Side-chain replacements in a minibinder against a YbaK-family domain

The site posed the problem of matching a surface on which nonpolar side chains lay among charges of both signs. Leucine, phenylalanine and proline offered packing, while nearby lysines, arginines and carboxylates needed either partners or access to water. The target was a YbaK/aminoacyl-tRNA synthetase-associated domain-containing protein from the Microgenomates group, and the binder was a helical design of 90 residues. All structures and binding outcomes were predictions, with no affinity measurement behind them.

Target sequence: MMKNVLDLLDSLDVKYVKHDHPAVFTCDEADKYWVNTQAAHTKNLFLKAEKPPHKYFLYILECKKRADLKQLAMNLGTDRLTFGKENELKQILGLTPGSVSPFGLINDKDHQVTVLIDHELSTMNYLLFHPNTNTATLEISRAGFDLFLNHTGHLAHPV

Starting binder: QINRIRRELRRAAREIAKKDKPNESFYFLFQQVVEQFPAPDILRAAKKELGKVKNENGKAFLRFAIKFLEENREEREAEDRAAEARRRAR

The two are predicted to dock like this:
């Protein structure tokens, strides 16, 4: 699974730096192993509008920030946002619950997922993602991430 | 709002109880609660719910949540203050 992500990034000539580390569960734990003031540690929330037919979202934000899902729903003009279920995560993004990341967007062939990127990330030149494990971190330039999204047929919408 | 948090934690604990590999889902389900509610309220709700849950995997989930919140208290409280400030600025 992670090998497939790295192979895909290589085939797209998307540059990345892979950092291996002991398991981490928080931003503060992860920060102990490195600090790059030009990179944001991200978290990725798989969300859906509560009422069927569900609209799905992948919300990418700085991992220390708590999402305001009520405000997000109001800004998007959708019904109440809730989290996508584990079976939806697997069916749409091909991911397990321990591995929510934008790299699963390669599996969203029907483009059911709208990608949202928090506006506070707009000034960051690099983004950090956990690729299917909490023992590795990929550092990718914002331009490289946008290239990946373009390949999958998605755009990051600022929110 | 503490009763709503307890319902969400109970729902997560029941989902954990059904799983063959429950630890894979701990953070995923816990994150859903953390994103919706202030940390002190979650901690109080989790301690109360731990006393009521009978399934061992559900108890393990609640102990994970309590440990996480106690070990990350300063970080979570800072996030709560920042979230409140953003709401007032709107």
């Amino acid at each position: 699974m992670m090998k497939n992500v790295l192979d895909l990034l290589d085939s797209l000539d998307v540059k990345y730096v892979k950092h291996d580390h002991p398991a981490v569960f928080t931003c503060d734990e992860a920060d102990k192993y490195w600090v790059n003031t030009q990179a944001a540690h991200t978290k990725n929330l798989f969300l859906k509008a509560e009422k069927p037919p569900h609209k799905y979202f992948l919300y990418i934000l700085e991992c220390k920030k708590r999402a305001d899902l009520k405000q997000l729903a109001m800004n998007l003009g959708t019904d109440r946002l809730t989290f996508g279920k584990e079976n939806e995560l697997k069916q749409i993004l091909g991911l397990t619950p321990g591995s929510v990341s934008p790299f699963g967007l390669i599996n969203d062939k029907d483009h059911q997922v709208t990608v949202l990127i928090d506006h506070e990330l707009s000034t960051m030149n690099y983004l950090l993602f956990h690729p299917n494990t909490n023992t590795a971190t990929l550092e990718i330039s914002r331009a490289g991430f946008d290239l990946f999204l373009n390949h999958t047929g998605h755009l990051a919408h600022p929110v | 709002q503490i009763n709503r948090i307890r319902r969400e934690l109970r729902r997560a604990a029941r989902e954990i109880a059904k799983k063959d590999k429950p630890n894979e889902s701990f953070y995923f389900l816990f994150q859903q609660v953390v994103e919706q509610f202030p940390a002190p309220d979650i901690l109080r709700a989790a301690k109360k719910e731990l006393g009521k849950v009978k399934n061992e995997n559900g108890k393990a989930f609640l102990r994970f949540a309590i440990k996480f919140l106690e070990e990350n208290r300063e970080e979570r409280e800072a996030e709560d203050r920042a979230a409140e400030a953003r709401r007032r600025a709107r």

In the starting model, the binder's second helix lay against target Lys43, Leu45, Phe83, Glu86 and Pro97. Its fourth helix ran from target Thr26 toward Lys64, Lys65 and Arg66. Each round applied replacements to the best binder so far, termed the template, and was judged against it.

Round 1. In the computation, Lys19Asn/Glu24Leu/Gln36Ser appeared to compromise binding severely. The variant could not be placed reliably on the target. Binder Lys19, in a loop, had formed a salt bridge with target Glu86, whereas Glu24 and Gln36 in the second helix had only grazed the surface. A short, neutral asparagine could not supply that ion pair, a plausible but unisolated cause. The starting design remained the template.

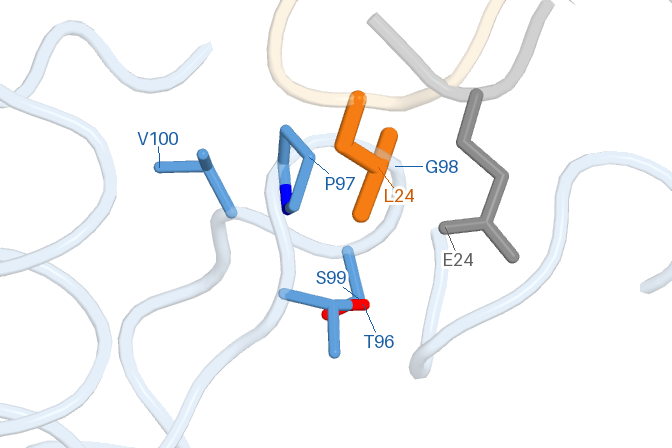
Glu24Leu overlaid on the earlier pose near target Pro97 and Gly98, with the old side chain gray, the new one orange and target residues blue. These views use one predicted model apiece and draw its polar contacts as dashes; some don't hold up in repeat predictions, and the text doesn't count them.

Round 2. Gln36Arg/Lys48Glu/Glu79Ile was predicted to help binding greatly. In the fourth helix, Glu79 had rested on target Lys64, and Ile79 reached Arg66 as well, presumably because a branched hydrocarbon suited the aliphatic stems of these basic residues. Nearby, binder Glu75 gained hydrogen bonds to target Thr26 and the backbones of Cys27 and Asp28. Arg36 came close to the like charge of target Arg80, and position 48, in the third helix, made no lasting contact before or after. All three replacements entered the template, with their separate contributions unresolved.

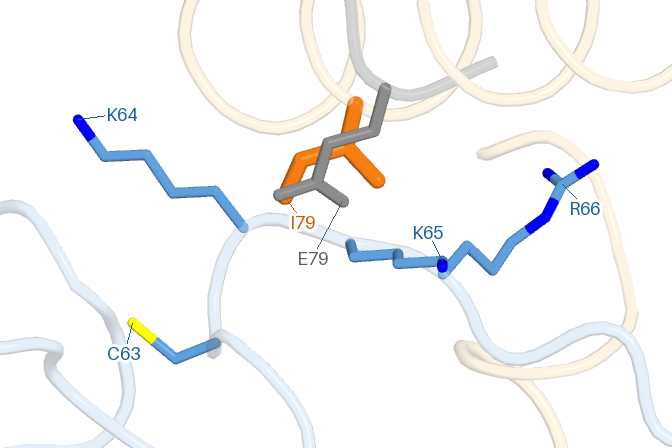
Glu79Ile beside target Lys64, Lys65 and Arg66.

Round 3. With Phe28Tyr/Glu35Phe/Arg76Thr, the binder was predicted to hold the target far less tightly, and no dependable pose emerged. In the second helix, Phe28 had packed against target Glu86, Leu89, Pro97 and Val100, a largely nonpolar setting that might not accommodate a hydroxyl. Binder Glu35 had paired with target Lys43, hydrogen-bonded to the Ala67 backbone and lain against Leu45 and Phe83. Phenylalanine could make neither polar interaction. Arg76 had had no stable target partner. The template was retained.

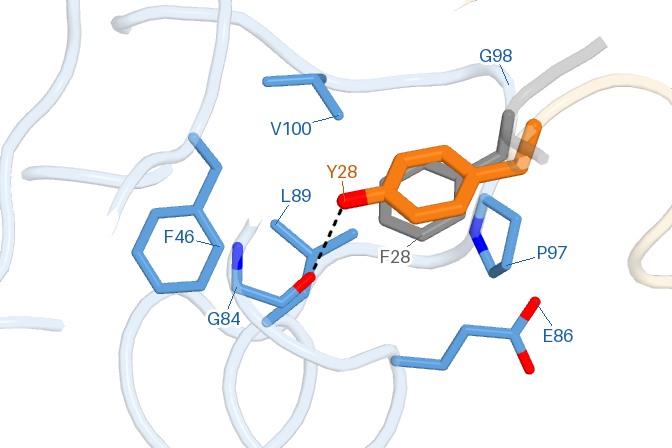
Phe28Tyr among target Glu86, Leu89, Pro97 and Val100.

Round 4. For modelled binding, Ser25Arg/Gln32Trp/Glu35Val was very harmful, again leaving the pose uncertain. All three positions lay in the second helix. Ser25 had hydrogen-bonded to target Glu86, and Gln32 had rested on target Phe83. Valine removed the carboxylate at position 35, and the two bulky newcomers may also have crowded the interface. None was kept.

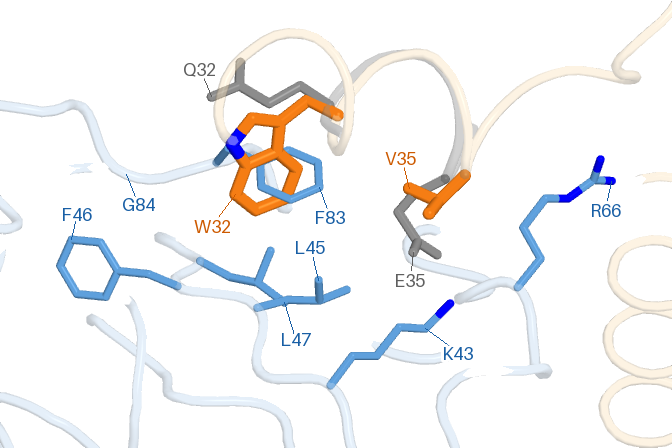
Glu35Val and Gln32Trp overlaid on the earlier pose near target Lys43, Leu45 and Phe83.

Round 5. Ser25Tyr/Tyr27Trp/Leu29Tyr improved the predicted affinity. Tyr25 exchanged the serine's hydrogen bond for packing on target Glu86 and Pro97. Trp27 lay against target Phe25, which the tyrosine had only brushed. Tyr29 both packed on and hydrogen-bonded to target Glu86, which leucine had scarcely reached. The larger aromatic side chains probably filled gaps along the second helix, outweighing the lost contact between binder Phe28 and target Val100. This variant became the template.

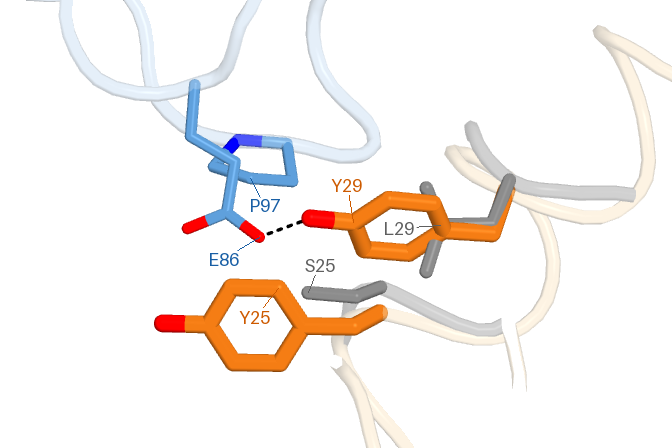
Ser25Tyr and Leu29Tyr beside target Glu86 and Pro97.

Round 6. The Trp27Tyr/Tyr29Asn/Asn72Ser variant was expected to lose much of its affinity. The smaller side chains at 27 and 29 no longer held target Phe25 and Glu86, while position 72 remained marginal at target Thr26. The fourth helix also changed contacts: binder Lys67 and Glu71 met target Phe25, but Phe68 lost its packing on target Thr26 and Glu75 its hydrogen bond to it. Reach therefore seemed important at 27 and 29, and the template stood.

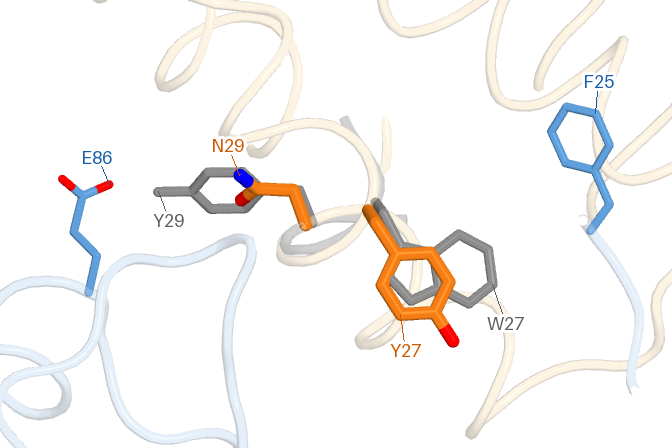
Tyr29Asn and Trp27Tyr with target Glu86 and Phe25.

Round 7. In the models, Arg36Leu/Arg86Met/Arg90Leu appeared to weaken binding. Leu36 kept the arginine's packing on target Phe83 and added Leu69. However, Met86 in the fourth helix gave up a salt bridge to target Glu120 and most contact with Lys65. At the C terminus, Leu90 still touched target Gln71 but lost the hydrogen bond to it and the salt bridge to Asp68. The added nonpolar contact apparently did not repay these losses, and the variant was set aside.

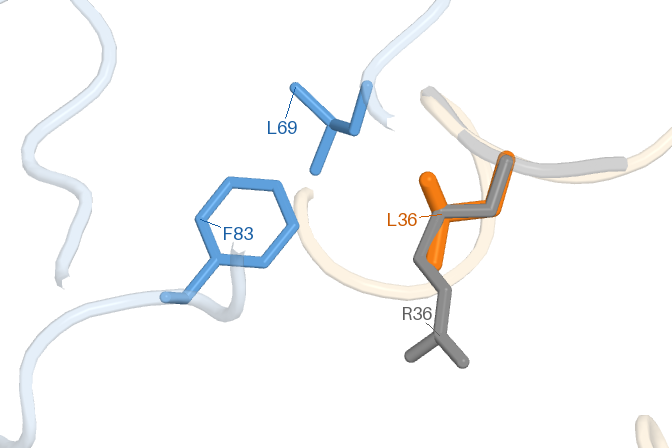
Arg36Leu against target Leu69 and Phe83.

Round 8. Trp27Tyr/Pro38Met/Asp80Phe seemed, by prediction, to hurt binding badly. Tyr27 again fell short of target Phe25. In the fourth helix, Asp80 had formed a salt bridge with target Arg66, and the phenylalanine found no lasting contact in its place. Loop position 38 only skimmed that arginine with either side chain. The lost packing and lost ion pair could each have contributed. The template was unchanged.

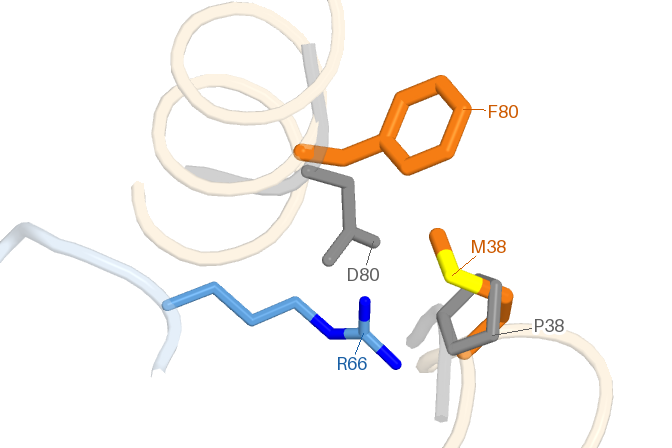
Asp80Phe and Pro38Met near target Arg66.

Round 9. With Glu35Leu/Glu75Arg/Arg76Glu, the binder was computed to bind far more weakly, with no reliable placement. Leucine could offer packing at 35 but no charge for target Lys43. Glu75 had lain near the like charge of target Asp28, so arginine might have looked complementary, but it could not accept the hydrogen bonds from target Thr26 and the Cys27 backbone. Arg76 had made no persistent contact. Nothing was carried forward.

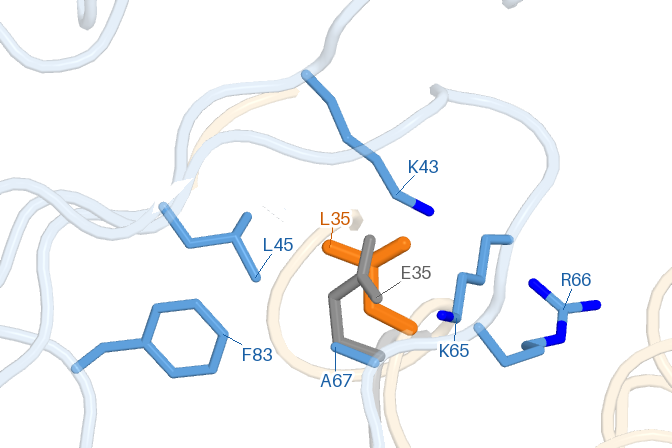
Glu35Leu among target Lys43, Leu45, Ala67 and Phe83.

Round 10. For predicted binding, Tyr25Glu/Tyr29Phe/Glu35Asp was strongly detrimental, and the pose was again unresolved. Glu25 replaced a ring that had lain on target Glu86 with a potentially repulsive charge. Phe29 lacked the hydroxyl that had bonded to the same residue, and Asp35 kept its charge on a shorter stem. Any of these could have been responsible, and the template stayed.

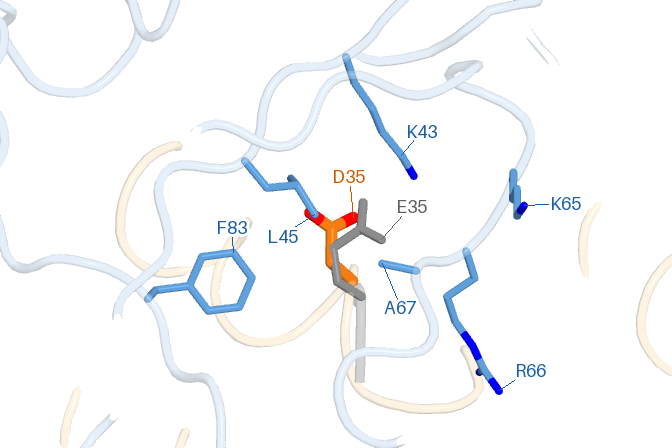
Glu35Asp overlaid on the earlier pose near target Lys43, Leu45, Ala67 and Phe83.

Round 11. Glu24Leu/Tyr25Phe/Phe37Ser worsened the computed affinity. Leu24 remained peripheral, Phe25 preserved the packing on target Glu86 and Pro97, and Ser37 kept the loop's backbone hydrogen bond to target Arg66. Elsewhere, binder Glu35 lost its packing on target Lys43, while Arg36 gained a hydrogen bond to target Thr82. These contacts did not clearly explain the decline. The variant was not adopted.

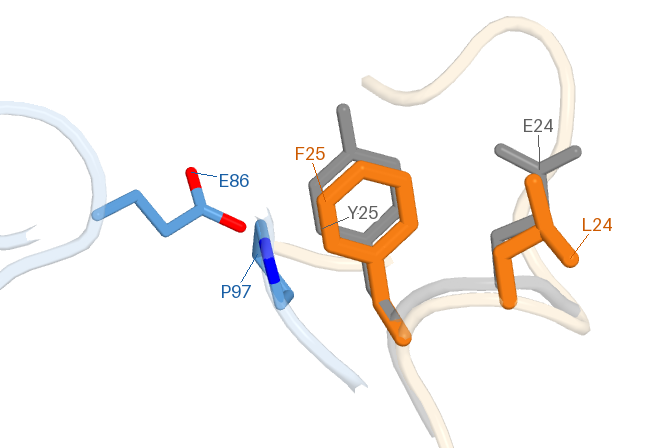
Tyr25Phe and Glu24Leu beside target Glu86 and Pro97.

Round 12. The Glu35Asp/Arg36His/Phe68Leu variant was predicted to lose affinity heavily. Asp35 still paired with target Lys43 and bonded to Ala67 through its backbone, but no longer packed on Leu45 or Phe83. His36 shifted from target Phe83 to Leu69, and Leu68, in the fourth helix, from target Thr26 to Phe25. The result suggested that glutamate's length mattered as well as its charge, although the accompanying replacements prevented a firm assignment. The template was kept.

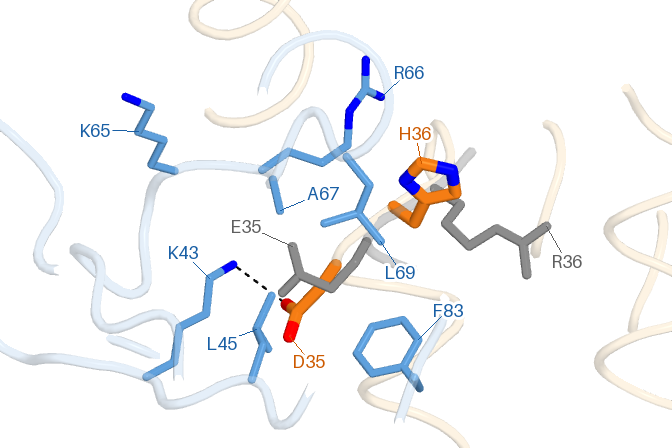
Glu35Asp and Arg36His with target Lys43, Leu45, Leu69 and Phe83.

Round 13. In the calculation, Trp27Arg/Ala83Gln/Arg86Tyr appeared to impair binding sharply, despite several new contacts. Arg27 still lay on target Phe25. Gln83, in the fourth helix, kept the alanine's packing on target Arg66 and added hydrogen bonds to the Arg66 and Ala67 backbones. Tyr86 replaced the salt bridge to target Glu120 with a hydrogen bond and packing. Losing the indole and that ion pair may have mattered, but the contacts did not account for so large a drop. The template remained.

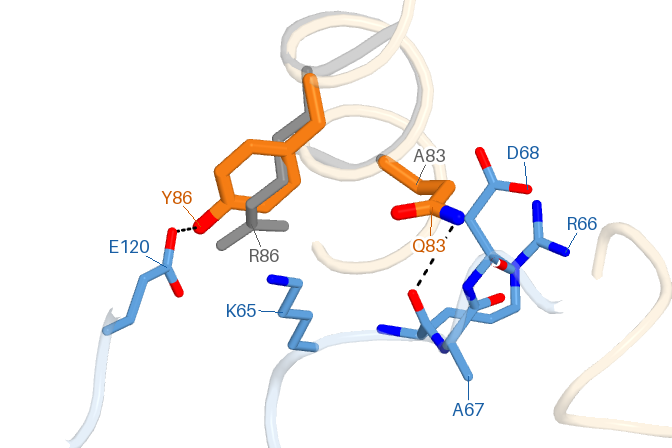
Arg86Tyr and Ala83Gln with target Lys65, Arg66, Ala67 and Glu120.

Round 14. Tyr29Phe/Ala83Gly/Arg86Asn seemed to hurt modelled binding greatly. All three positions lost steady contact: 29 with target Glu86, 83 with target Arg66, and 86 with target Lys65 and Glu120. Binder Tyr25 picked up a hydrogen bond to target Glu86, evidently without compensating. Glycine may also have destabilized the fourth helix. None of these replacements was retained.

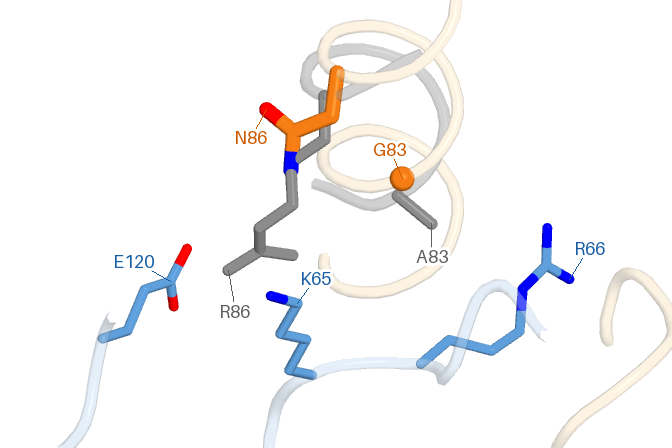
Arg86Asn and Ala83Gly near target Lys65, Arg66 and Glu120.

Round 15. With Pro38Thr/Ile79Gln/Arg86Glu, the binder was expected to bind much less tightly. Reversing the charge at 86 created a salt bridge with target Lys65 but placed an acid beside target Glu120, previously the arginine's partner. Gln79 kept target Lys64 and lost Arg66, and binder Glu75 lost its bond to the target Cys27 backbone, partly undoing the changes of round 2. Thr38 stayed marginal. The template was left as it was.

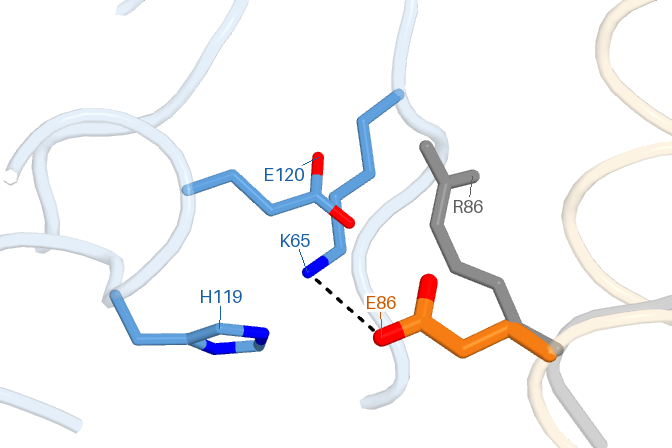
Arg86Glu with target Lys65 and Glu120.

Round 16. For computed binding, Lys19Arg/Gln32Phe/Arg87Thr was harmful. Arg19 preserved the salt bridge to target Glu86, Phe32 packed on target Phe83 as glutamine had, and position 87 still only brushed target Asp68. However, binder Tyr29 lost both its packing and its hydrogen bond to target Glu86, with Tyr25 bonding there instead. This indirect rearrangement may have caused the decline, and the variant was not kept.

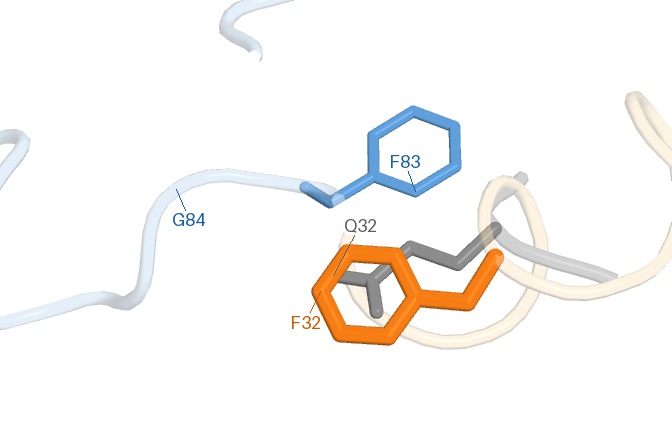
Gln32Phe beside target Phe83 and Gly84.

The best design overall was that of round 5, carrying Ser25Tyr/Tyr27Trp/Leu29Tyr/Gln36Arg/Lys48Glu/Glu79Ile. Its interface was modelled with confidence, and it was predicted to bind far better than the starting design.

Final binder: QINRIRRELRRAAREIAKKDKPNEYFWFYFQQVVERFPAPDILRAAKEELGKVKNENGKAFLRFAIKFLEENREEREAIDRAAEARRRAR

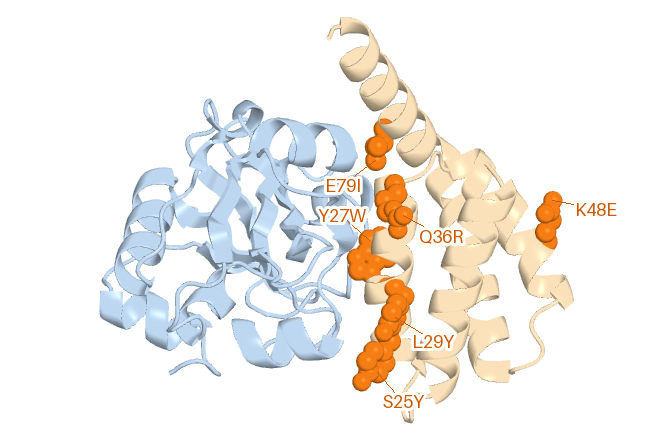
The final complex, with the target pale blue, the binder pale orange and side chains that differ from the start as orange spheres.

Because replacements always came in groups, the preferences at single positions remained inferences. In the second helix, the predictions favored a glutamate at 35, long enough to cross target Leu45 and Phe83 while pairing with Lys43. They also favored large aromatic side chains: Trp27 on target Phe25, Tyr25 and Phe28 on target Glu86 and Pro97, and Tyr29 with its hydroxyl on target Glu86, which binder Lys19 also engaged. Along the fourth helix and C terminus, they favored Glu75 as a hydrogen-bond acceptor at target Thr26 and Cys27, and nonpolar Ile79 and Ala83 against target Arg66. Complementary charges completed the interface, with Asp80 facing target Arg66, Arg86 facing target Glu120 and Arg90 facing target Asp68. The predictions disfavored variants that shortened or neutralized Glu35, reduced the rings at 27 and 29, traded salt bridges for hydrophobic side chains, or reversed a charge that already had a polar partner.